A phenylalanine on one of the target's helices was the landmark of this site, lying where the heavy and light chains of the starting antibody Fv both reached it. The target was a Sel1 repeat family protein from Planktomarina. All structures here were computed, as was every gain, loss or retention of binding; nothing was measured.

Target sequence: MKQLMTLCVLALFGSSVSAQSYETAQDAFDARAWEAAAKLARAEAIKGNANSQGLLGQLYHFGQGGLPKSSELAVIWYSVSMANGNTAIEGLYNGAAFVFNEEELKGIEAKATTCLSSQYEKCD

Starting Fv: VH: EVQLVESGGGLVQPGRSLRLSCTASGFTFSKYAMSWVRQAPGKGLEWVAEIFIKLIAYHTEYAESVKGRFTISRDDSKSIVYLQMNSLRTEDTALYYCTRDTYPGSGSSKNDFGAMDVWGKGTTVTVSS VL: DIQMTQSPSSVSASVGDRVTITCRASQSVRKVLNWYQQKPGKAPKLLIYAASKLQSGVPSRFSGSGSGTDFTLTISSLQPEDFASYFCQQMGDTPWTFGGGTKVEME

Computed backbone of the complex, before any changes:
Amino acid sequence: MKQLMTLCVLALFGSSVSAQSYETAQDAFDARAWEAAAKLARAEAIKGNANSQGLLGQLYHFGQGGLPKSSELAVIWYSVSMANGNTAIEGLYNGAAFVFNEEELKGIEAKATTCLSSQYEKCD
Amino acid sequence: EVQLVESGGGLVQPGRSLRLSCTASGFTFSKYAMSWVRQAPGKGLEWVAEIFIKLIAYHTEYAESVKGRFTISRDDSKSIVYLQMNSLRTEDTALYYCTRDTYPGSGSSKNDFGAMDVWGKGTTVTVSS
Amino acid sequence: DIQMTQSPSSVSASVGDRVTITCRASQSVRKVLNWYQQKPGKAPKLLIYAASKLQSGVPSRFSGSGSGTDFTLTISSLQPEDFASYFCQQMGDTPWTFGGGTKVEME
């Protein structure tokens, strides 16, 4: 409960800040709280939340929240998100996918299919 | 017609600050990523910073040479991109171009990819004692 | 950062000549390679994107090829308006890096 003690360690190089908990991945993402967004997005994504699957894809796409920057994982999670009805991120899918040739993309889409059919247990 | 018009350049001393603006017209500004690219006198092109769209929380990227000193931002309601340049150095002297990036993540084509398809005429920044 | 090495730095040529400019990336940029033309006192103009795709309004005498690390811009028959500087640029990974440029000059 001592947020100030935690923030004293984090504030060695700047102004003190209040630690904030977030209820949803979208709230954390909108606040640019990348680490919180990554944790919440993963928890929500493996439960089938299409919007959170898209957010997880974005976090991999740009290497945010301690996640590795990965166009492959971005394509997987964007594909999963779109399959669950989130069409708003089609442009982001195209942005991540275009670095791959047809053979590579086919293999990545097969991984996305496995992620879906395994109920999000095998998404890498 | 599609246009980008930069402003705010000038002569400043090292260590000072300057804010560049780029006013966009003729396209749906909020759907495109935007960059700043600079060209030192007689030199080549150097990408400086990029700002993405609202869908990805206005994610920003910076060249290592300006990280921590420059801040890119945008105001979609005014169709303006800004570059706040702090702690200016003589090596920041250049003509600064604003660019529209066709790879914004909001794309409408499944196979199109990134390029800087529209450039402004640039605004000159001179950092000199 | 991905380094882009462009050659030659300049070439002297005559109208009608075939001009070839090369660009090498320090690591694979796959197909995410663009070419720009810049005339003196003007902003750069996009010529080619995706290594080989012609931007709208660009004459067919311009062509691009390559993938991975080695790329080529070719002007099949140089015209008077083609005397300019040419730059390659990768957008495979940030920072978006440019080649050093090639100045195509009248002989």

Antibody residues carry the prefix H: or L: and are numbered sequentially along each chain, while target residues have no prefix. The landmark, F98, lay against H:Y103, H:F113 and L:V32. CDR-H2 covered a second patch, where hydrophobic F29, F62 and L92 mixed with polar Q58 and Q64, and the light chain formed salt bridges with K69 and E104.

The first trial, R to L at position L:30 in CDR-L1, left predicted affinity about the same. Leucine still rested on V99 and F100 but gave up the arginine's salt bridge to E104 and its hydrogen bond to the V99 backbone, while H:Y103 came away from F98. Those polar contacts apparently added little, and the starting design remained the current lead.

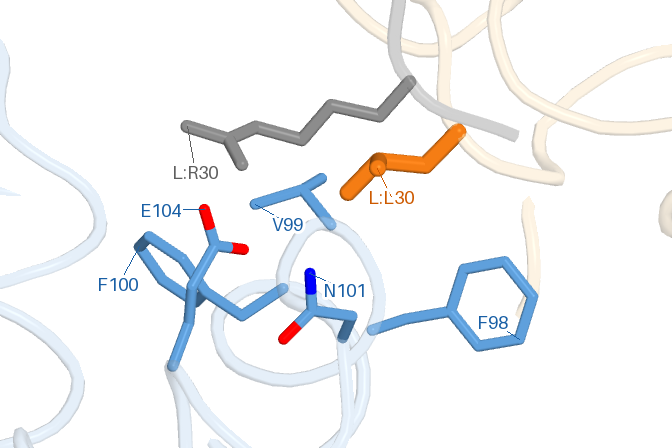
R to L at position L:30 beside V99, F100 and E104, with the old side chain gray, the new one orange and target residues blue. These views use one predicted model apiece and draw its polar contacts as dashes; a bond that most other predictions lack is treated as absent in the text.

S to Q at position H:109 in CDR-H3 was predicted to preserve binding. Both side chains only grazed N94, so the longer reach of glutamine found no new partner, and the mutation was not kept.

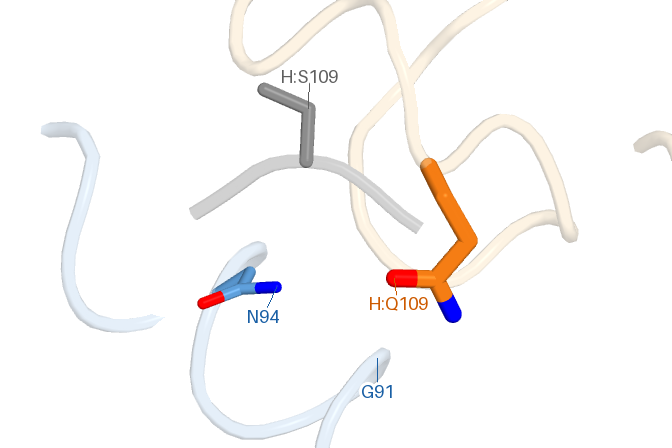
S to Q at position H:109, near G91 and N94.

H to I at position H:59 in CDR-H2 was predicted to diminish binding. Histidine had lain against F62 and Q64 and hydrogen-bonded to the latter. An isoleucine side chain cannot make that bond, a plausible cause, although this variant could not be placed reliably on the target.

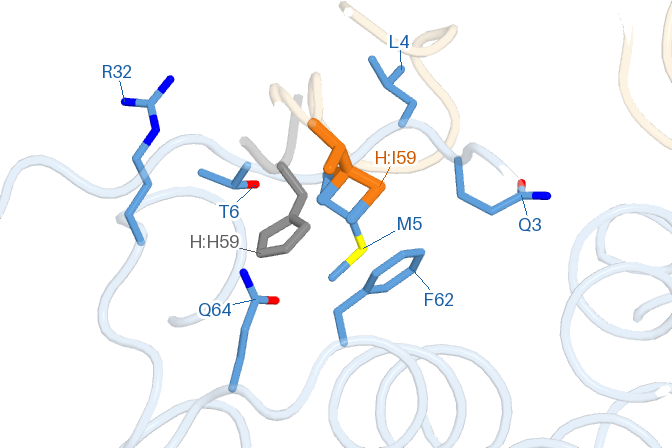
H to I at position H:59, with target residues including R32, F62 and Q64.

With D to Y at position H:112 in CDR-H3, predicted affinity was higher. Aspartate had merely brushed F98, whereas tyrosine settled against N94, though H:Y103 lost its packing on F98. Trading a poorly engaged charge for a broad ring probably suited this helical face. The variant became the current lead.

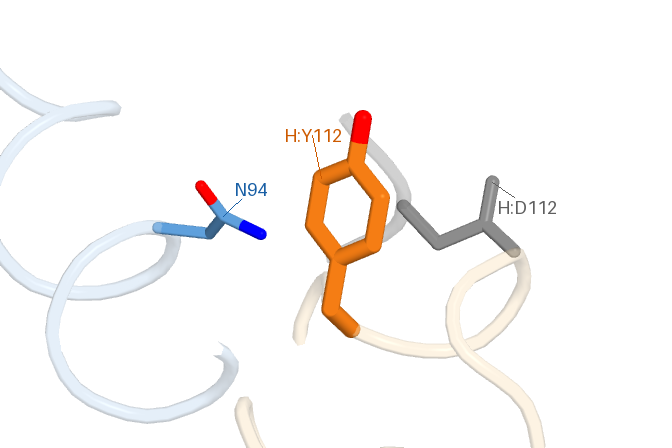
D to Y at position H:112 beside N94, with the previous binder superimposed on the new pose.

L to K at position H:55 in CDR-H2 lowered predicted affinity. Leucine had leaned on L92 while its backbone hydrogen-bonded to Q58. No trustworthy pose emerged for lysine, so the cost of bringing a charge to this hydrophobic spot was only an inference.

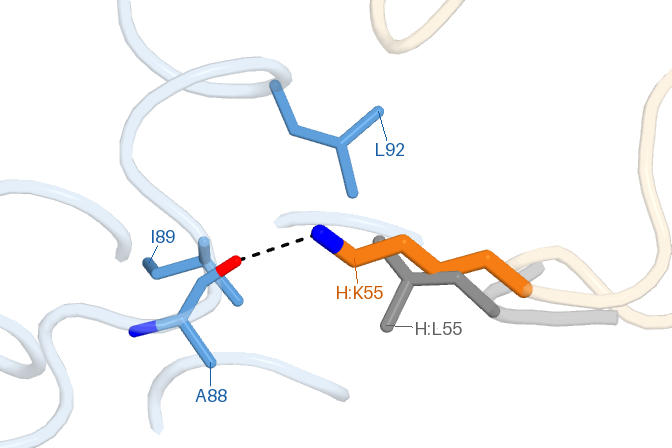
L to K at position H:55, with A88, I89 and L92.

Next, A to Q at position H:57 in the same loop was predicted to diminish binding. Alanine had fitted against F29 and W34. Glutamine kept F29 and the backbone hydrogen bond to R32, but exchanged W34 for packing and a hydrogen bond with D30. Despite extra contacts elsewhere, the snug fit of a methyl group seemed worth more.

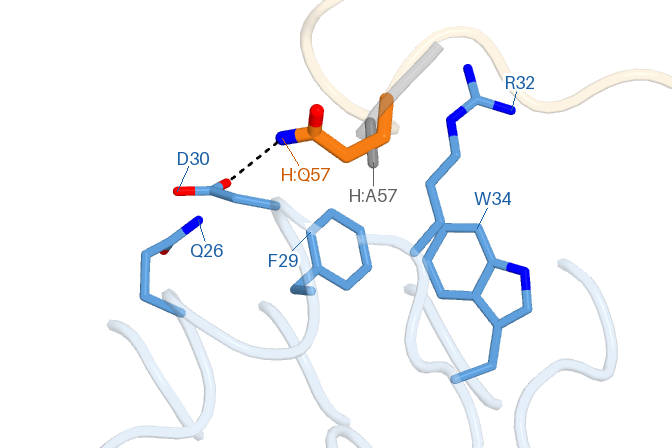
A to Q at position H:57, among F29, D30, R32 and W34.

The seventh trial combined F to Y at position H:52 with I to S at position H:56, and predicted affinity was far higher. Within CDR-H2, tyrosine lay on F62 just as phenylalanine had. Serine replaced isoleucine's packing against Q58, F62 and L92 with a hydrogen bond to Q58, perhaps relieving crowding while satisfying the amide. This trial could not divide the credit, and both mutations entered the current lead.

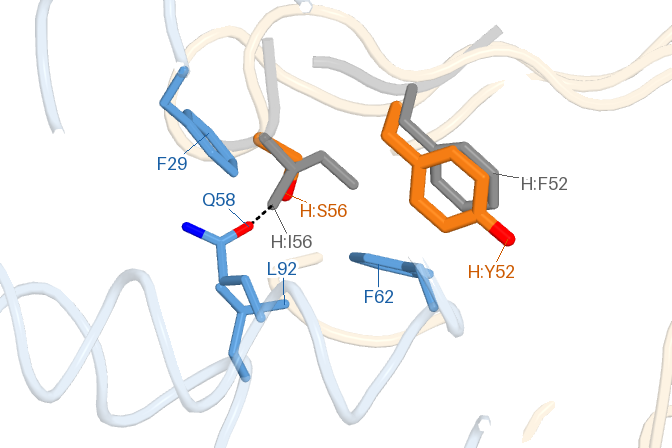
F to Y at position H:52 and I to S at position H:56, with F29, Q58, F62 and L92.

P to Y at position H:104 in CDR-H3 was predicted to boost binding. Both residues contacted L92, but with tyrosine the H:G107 backbone gained a hydrogen bond to E90, L:R30 packed against F100, and L:V32 reached V99. Removing proline's constraint may have let the loop settle better, though the larger ring could also have helped. The mutation was carried forward.

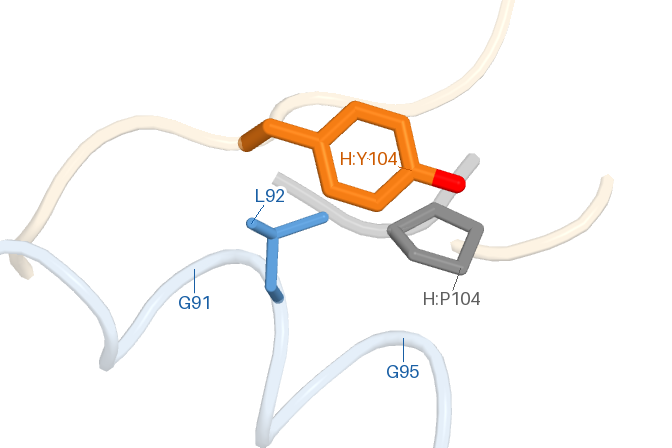
P to Y at position H:104 near G91, L92 and G95, with the previous binder superimposed on the new pose.

Pairing F to S at position H:113 in CDR-H3 with D to T at position L:93 in CDR-L3 made little difference to predicted affinity. The ring's packing on N94 and F98 disappeared, as did the aspartate's salt bridge to K69 and the bond from H:S56 to Q58. H:E61 paired with K69 instead, possibly compensating in part. Neither mutation was kept.

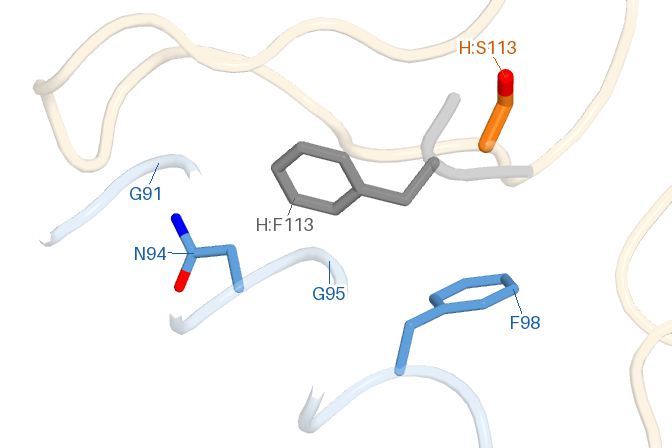
F to S at position H:113, facing N94, G95 and F98.

S to L at position H:56 was predicted to diminish binding sharply. Leucine packed against Q58, F62 and L92, as isoleucine once had, but lost the hydrogen bond to Q58. Contacts from H:G107 to E90, L:V32 to V99 and L:T94 to K69 also went, suggesting that bulk here disturbed the seating of the whole Fv.

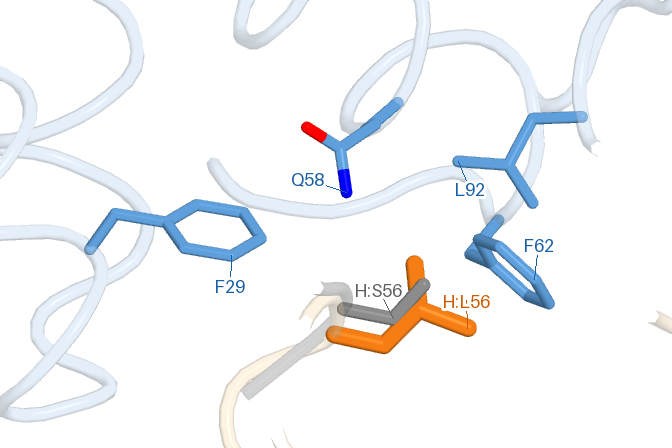
S to L at position H:56, with F29, Q58, F62 and L92.

When L to A at position H:55 accompanied S to I at position H:56, predicted affinity was far lower. Alanine kept the backbone bond to Q58 but no longer packed against L92, while isoleucine traded serine's hydrogen bond for contact with F62 and L92. Backbone bonds from H:Y58 to R32 and H:G107 to E90 were lost too. Either mutation, or both, could have been responsible.

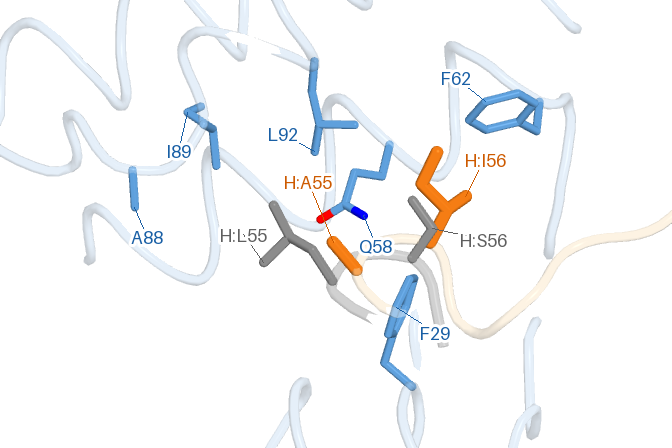
L to A at position H:55 and S to I at position H:56, near Q58, F62 and L92.

Y to D at position H:103 together with R to K at position L:30 was predicted to leave binding about level. In the current lead this CDR-H3 tyrosine only skimmed G91, so little seemed lost when aspartate made no lasting contact. Lysine preserved the E104 salt bridge and V99 packing but let go of F100. The pair was not retained.

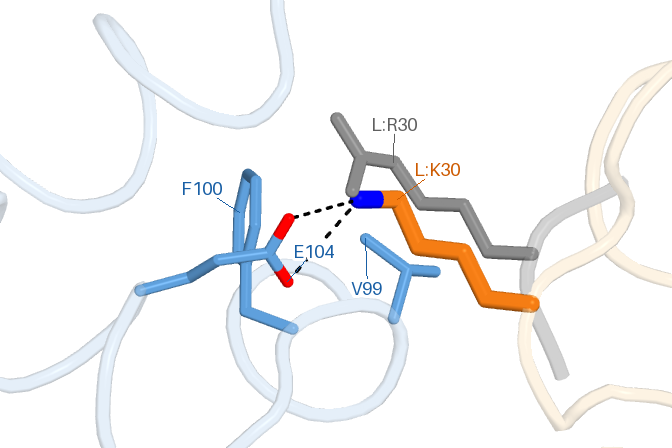
R to K at position L:30, beside V99, F100 and E104.

After F to K at position H:113, predicted affinity held steady. Lysine scarcely reached F98, where phenylalanine had covered both it and N94. As in the serine-containing variant, that aromatic packing looked dispensable, and the current lead stood.

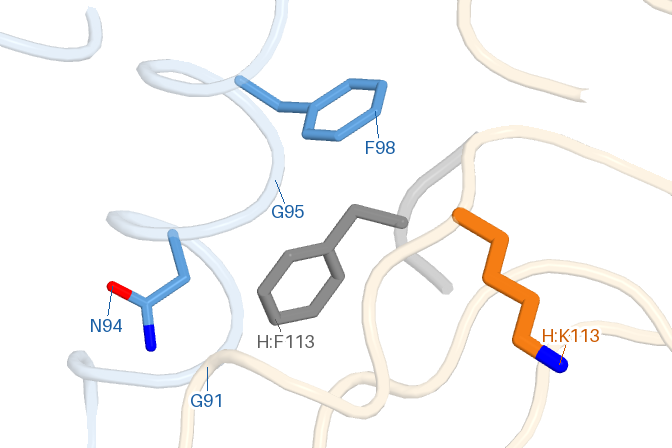
F to K at position H:113, facing N94, G95 and F98.

On its own, L to A at position H:55 was predicted to diminish binding greatly. Leucine's L92 packing and backbone bond to Q58 gave way to glancing contacts. H:S56 and H:G107 lost their hydrogen bonds and H:F113 left F98, which new contacts at Q64, K69 and G91 did not offset. Together with the lysine result, this suggested that leucine anchored CDR-H2.

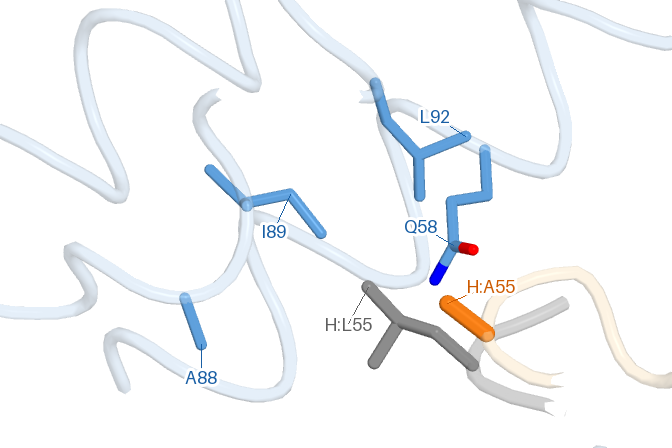
L to A at position H:55, with Q58, A88, I89 and L92.

H to S at position H:59 gave a far lower predicted affinity. Serine only brushed W34 and Q64, losing histidine's F62 packing and Q64 hydrogen bond, and the bond from H:S56 to Q58 also went. Since neither isoleucine nor serine could substitute, this position probably needed both a ring's surface and a polar group.

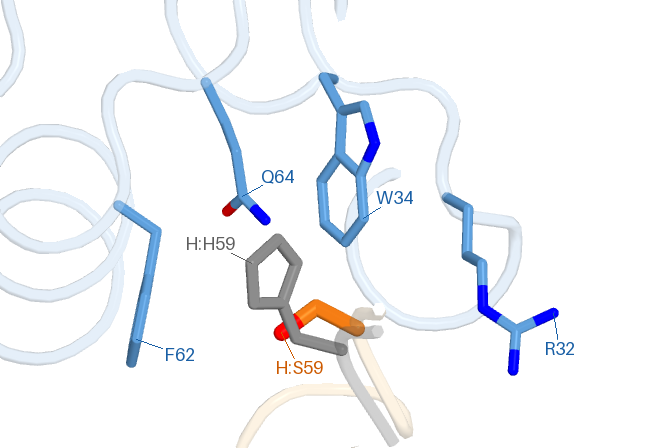
H to S at position H:59, among R32, W34, F62 and Q64.

A to M at position L:50 in CDR-L2 hardly altered predicted binding. Both residues lay against F98, and H:S56 lost its bond to Q58. Extra hydrophobic bulk brought no evident net benefit, so alanine stayed.

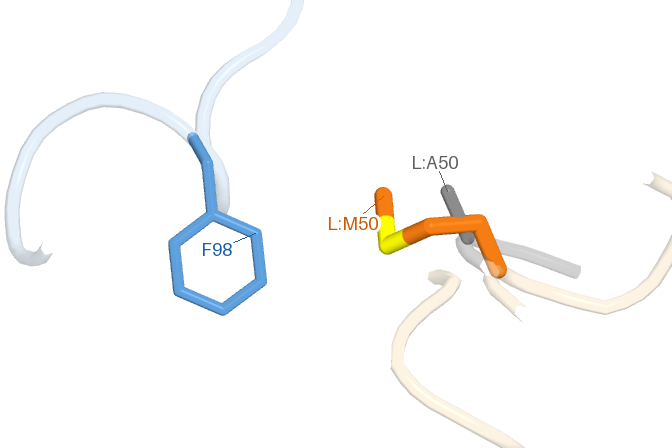
A to M at position L:50, beside F98.

R to A at position L:30 was predicted to leave binding essentially unchanged and was not kept. Alanine retained V99 but lost F100 and the E104 salt bridge, consistent with an exposed ion pair contributing little. Elsewhere H:Y104 gained G91, H:F113 left F98, and H:S56 again lost its bond to Q58, hinting that serine's small size mattered more than that bond.

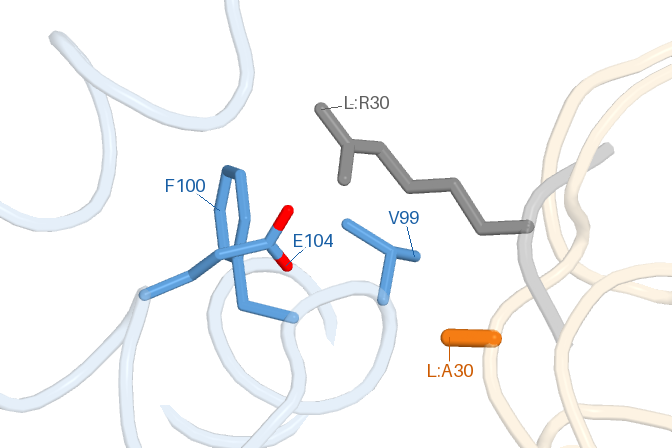
R to A at position L:30, beside V99, F100 and E104.

The best design of the series was therefore that of the eighth trial, carrying H:Y52, H:S56, H:Y104 and H:Y112. Its predicted affinity was far higher than that of the start, and its interface was modelled with confidence.

Final Fv: VH: EVQLVESGGGLVQPGRSLRLSCTASGFTFSKYAMSWVRQAPGKGLEWVAEIYIKLSAYHTEYAESVKGRFTISRDDSKSIVYLQMNSLRTEDTALYYCTRDTYYGSGSSKNYFGAMDVWGKGTTVTVSS VL: DIQMTQSPSSVSASVGDRVTITCRASQSVRKVLNWYQQKPGKAPKLLIYAASKLQSGVPSRFSGSGSGTDFTLTISSLQPEDFASYFCQQMGDTPWTFGGGTKVEME

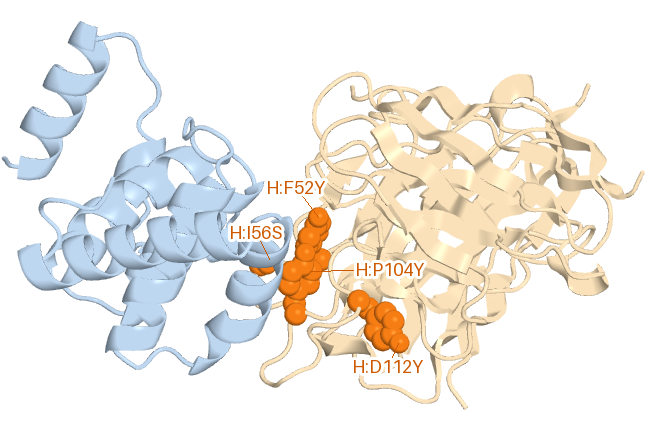
The whole final complex, with the target pale blue, the binder pale orange and side chains differing from the start as orange spheres.

Above all, the predictions favored a close fit of CDR-H2 to the patch around Q58, F62 and L92: hydrophobic leucine at H:55, small polar serine at H:56, compact alanine at H:57, and histidine at H:59 to meet both F62 and Q64. Tyrosine at H:52 belonged to that arrangement but was never tested alone. In CDR-H3 they favored tyrosines at H:104 and H:112, although the latter's N94 packing did not persist in the final model. H:113 and L:50, despite touching the conspicuous F98, tolerated substitution, as did the light chain's salt-bridging residues. The changes to avoid, by these predictions, were a charged or truncated side chain at H:55, added bulk at H:56 or H:57, and an aliphatic or small polar replacement for the histidine at H:59.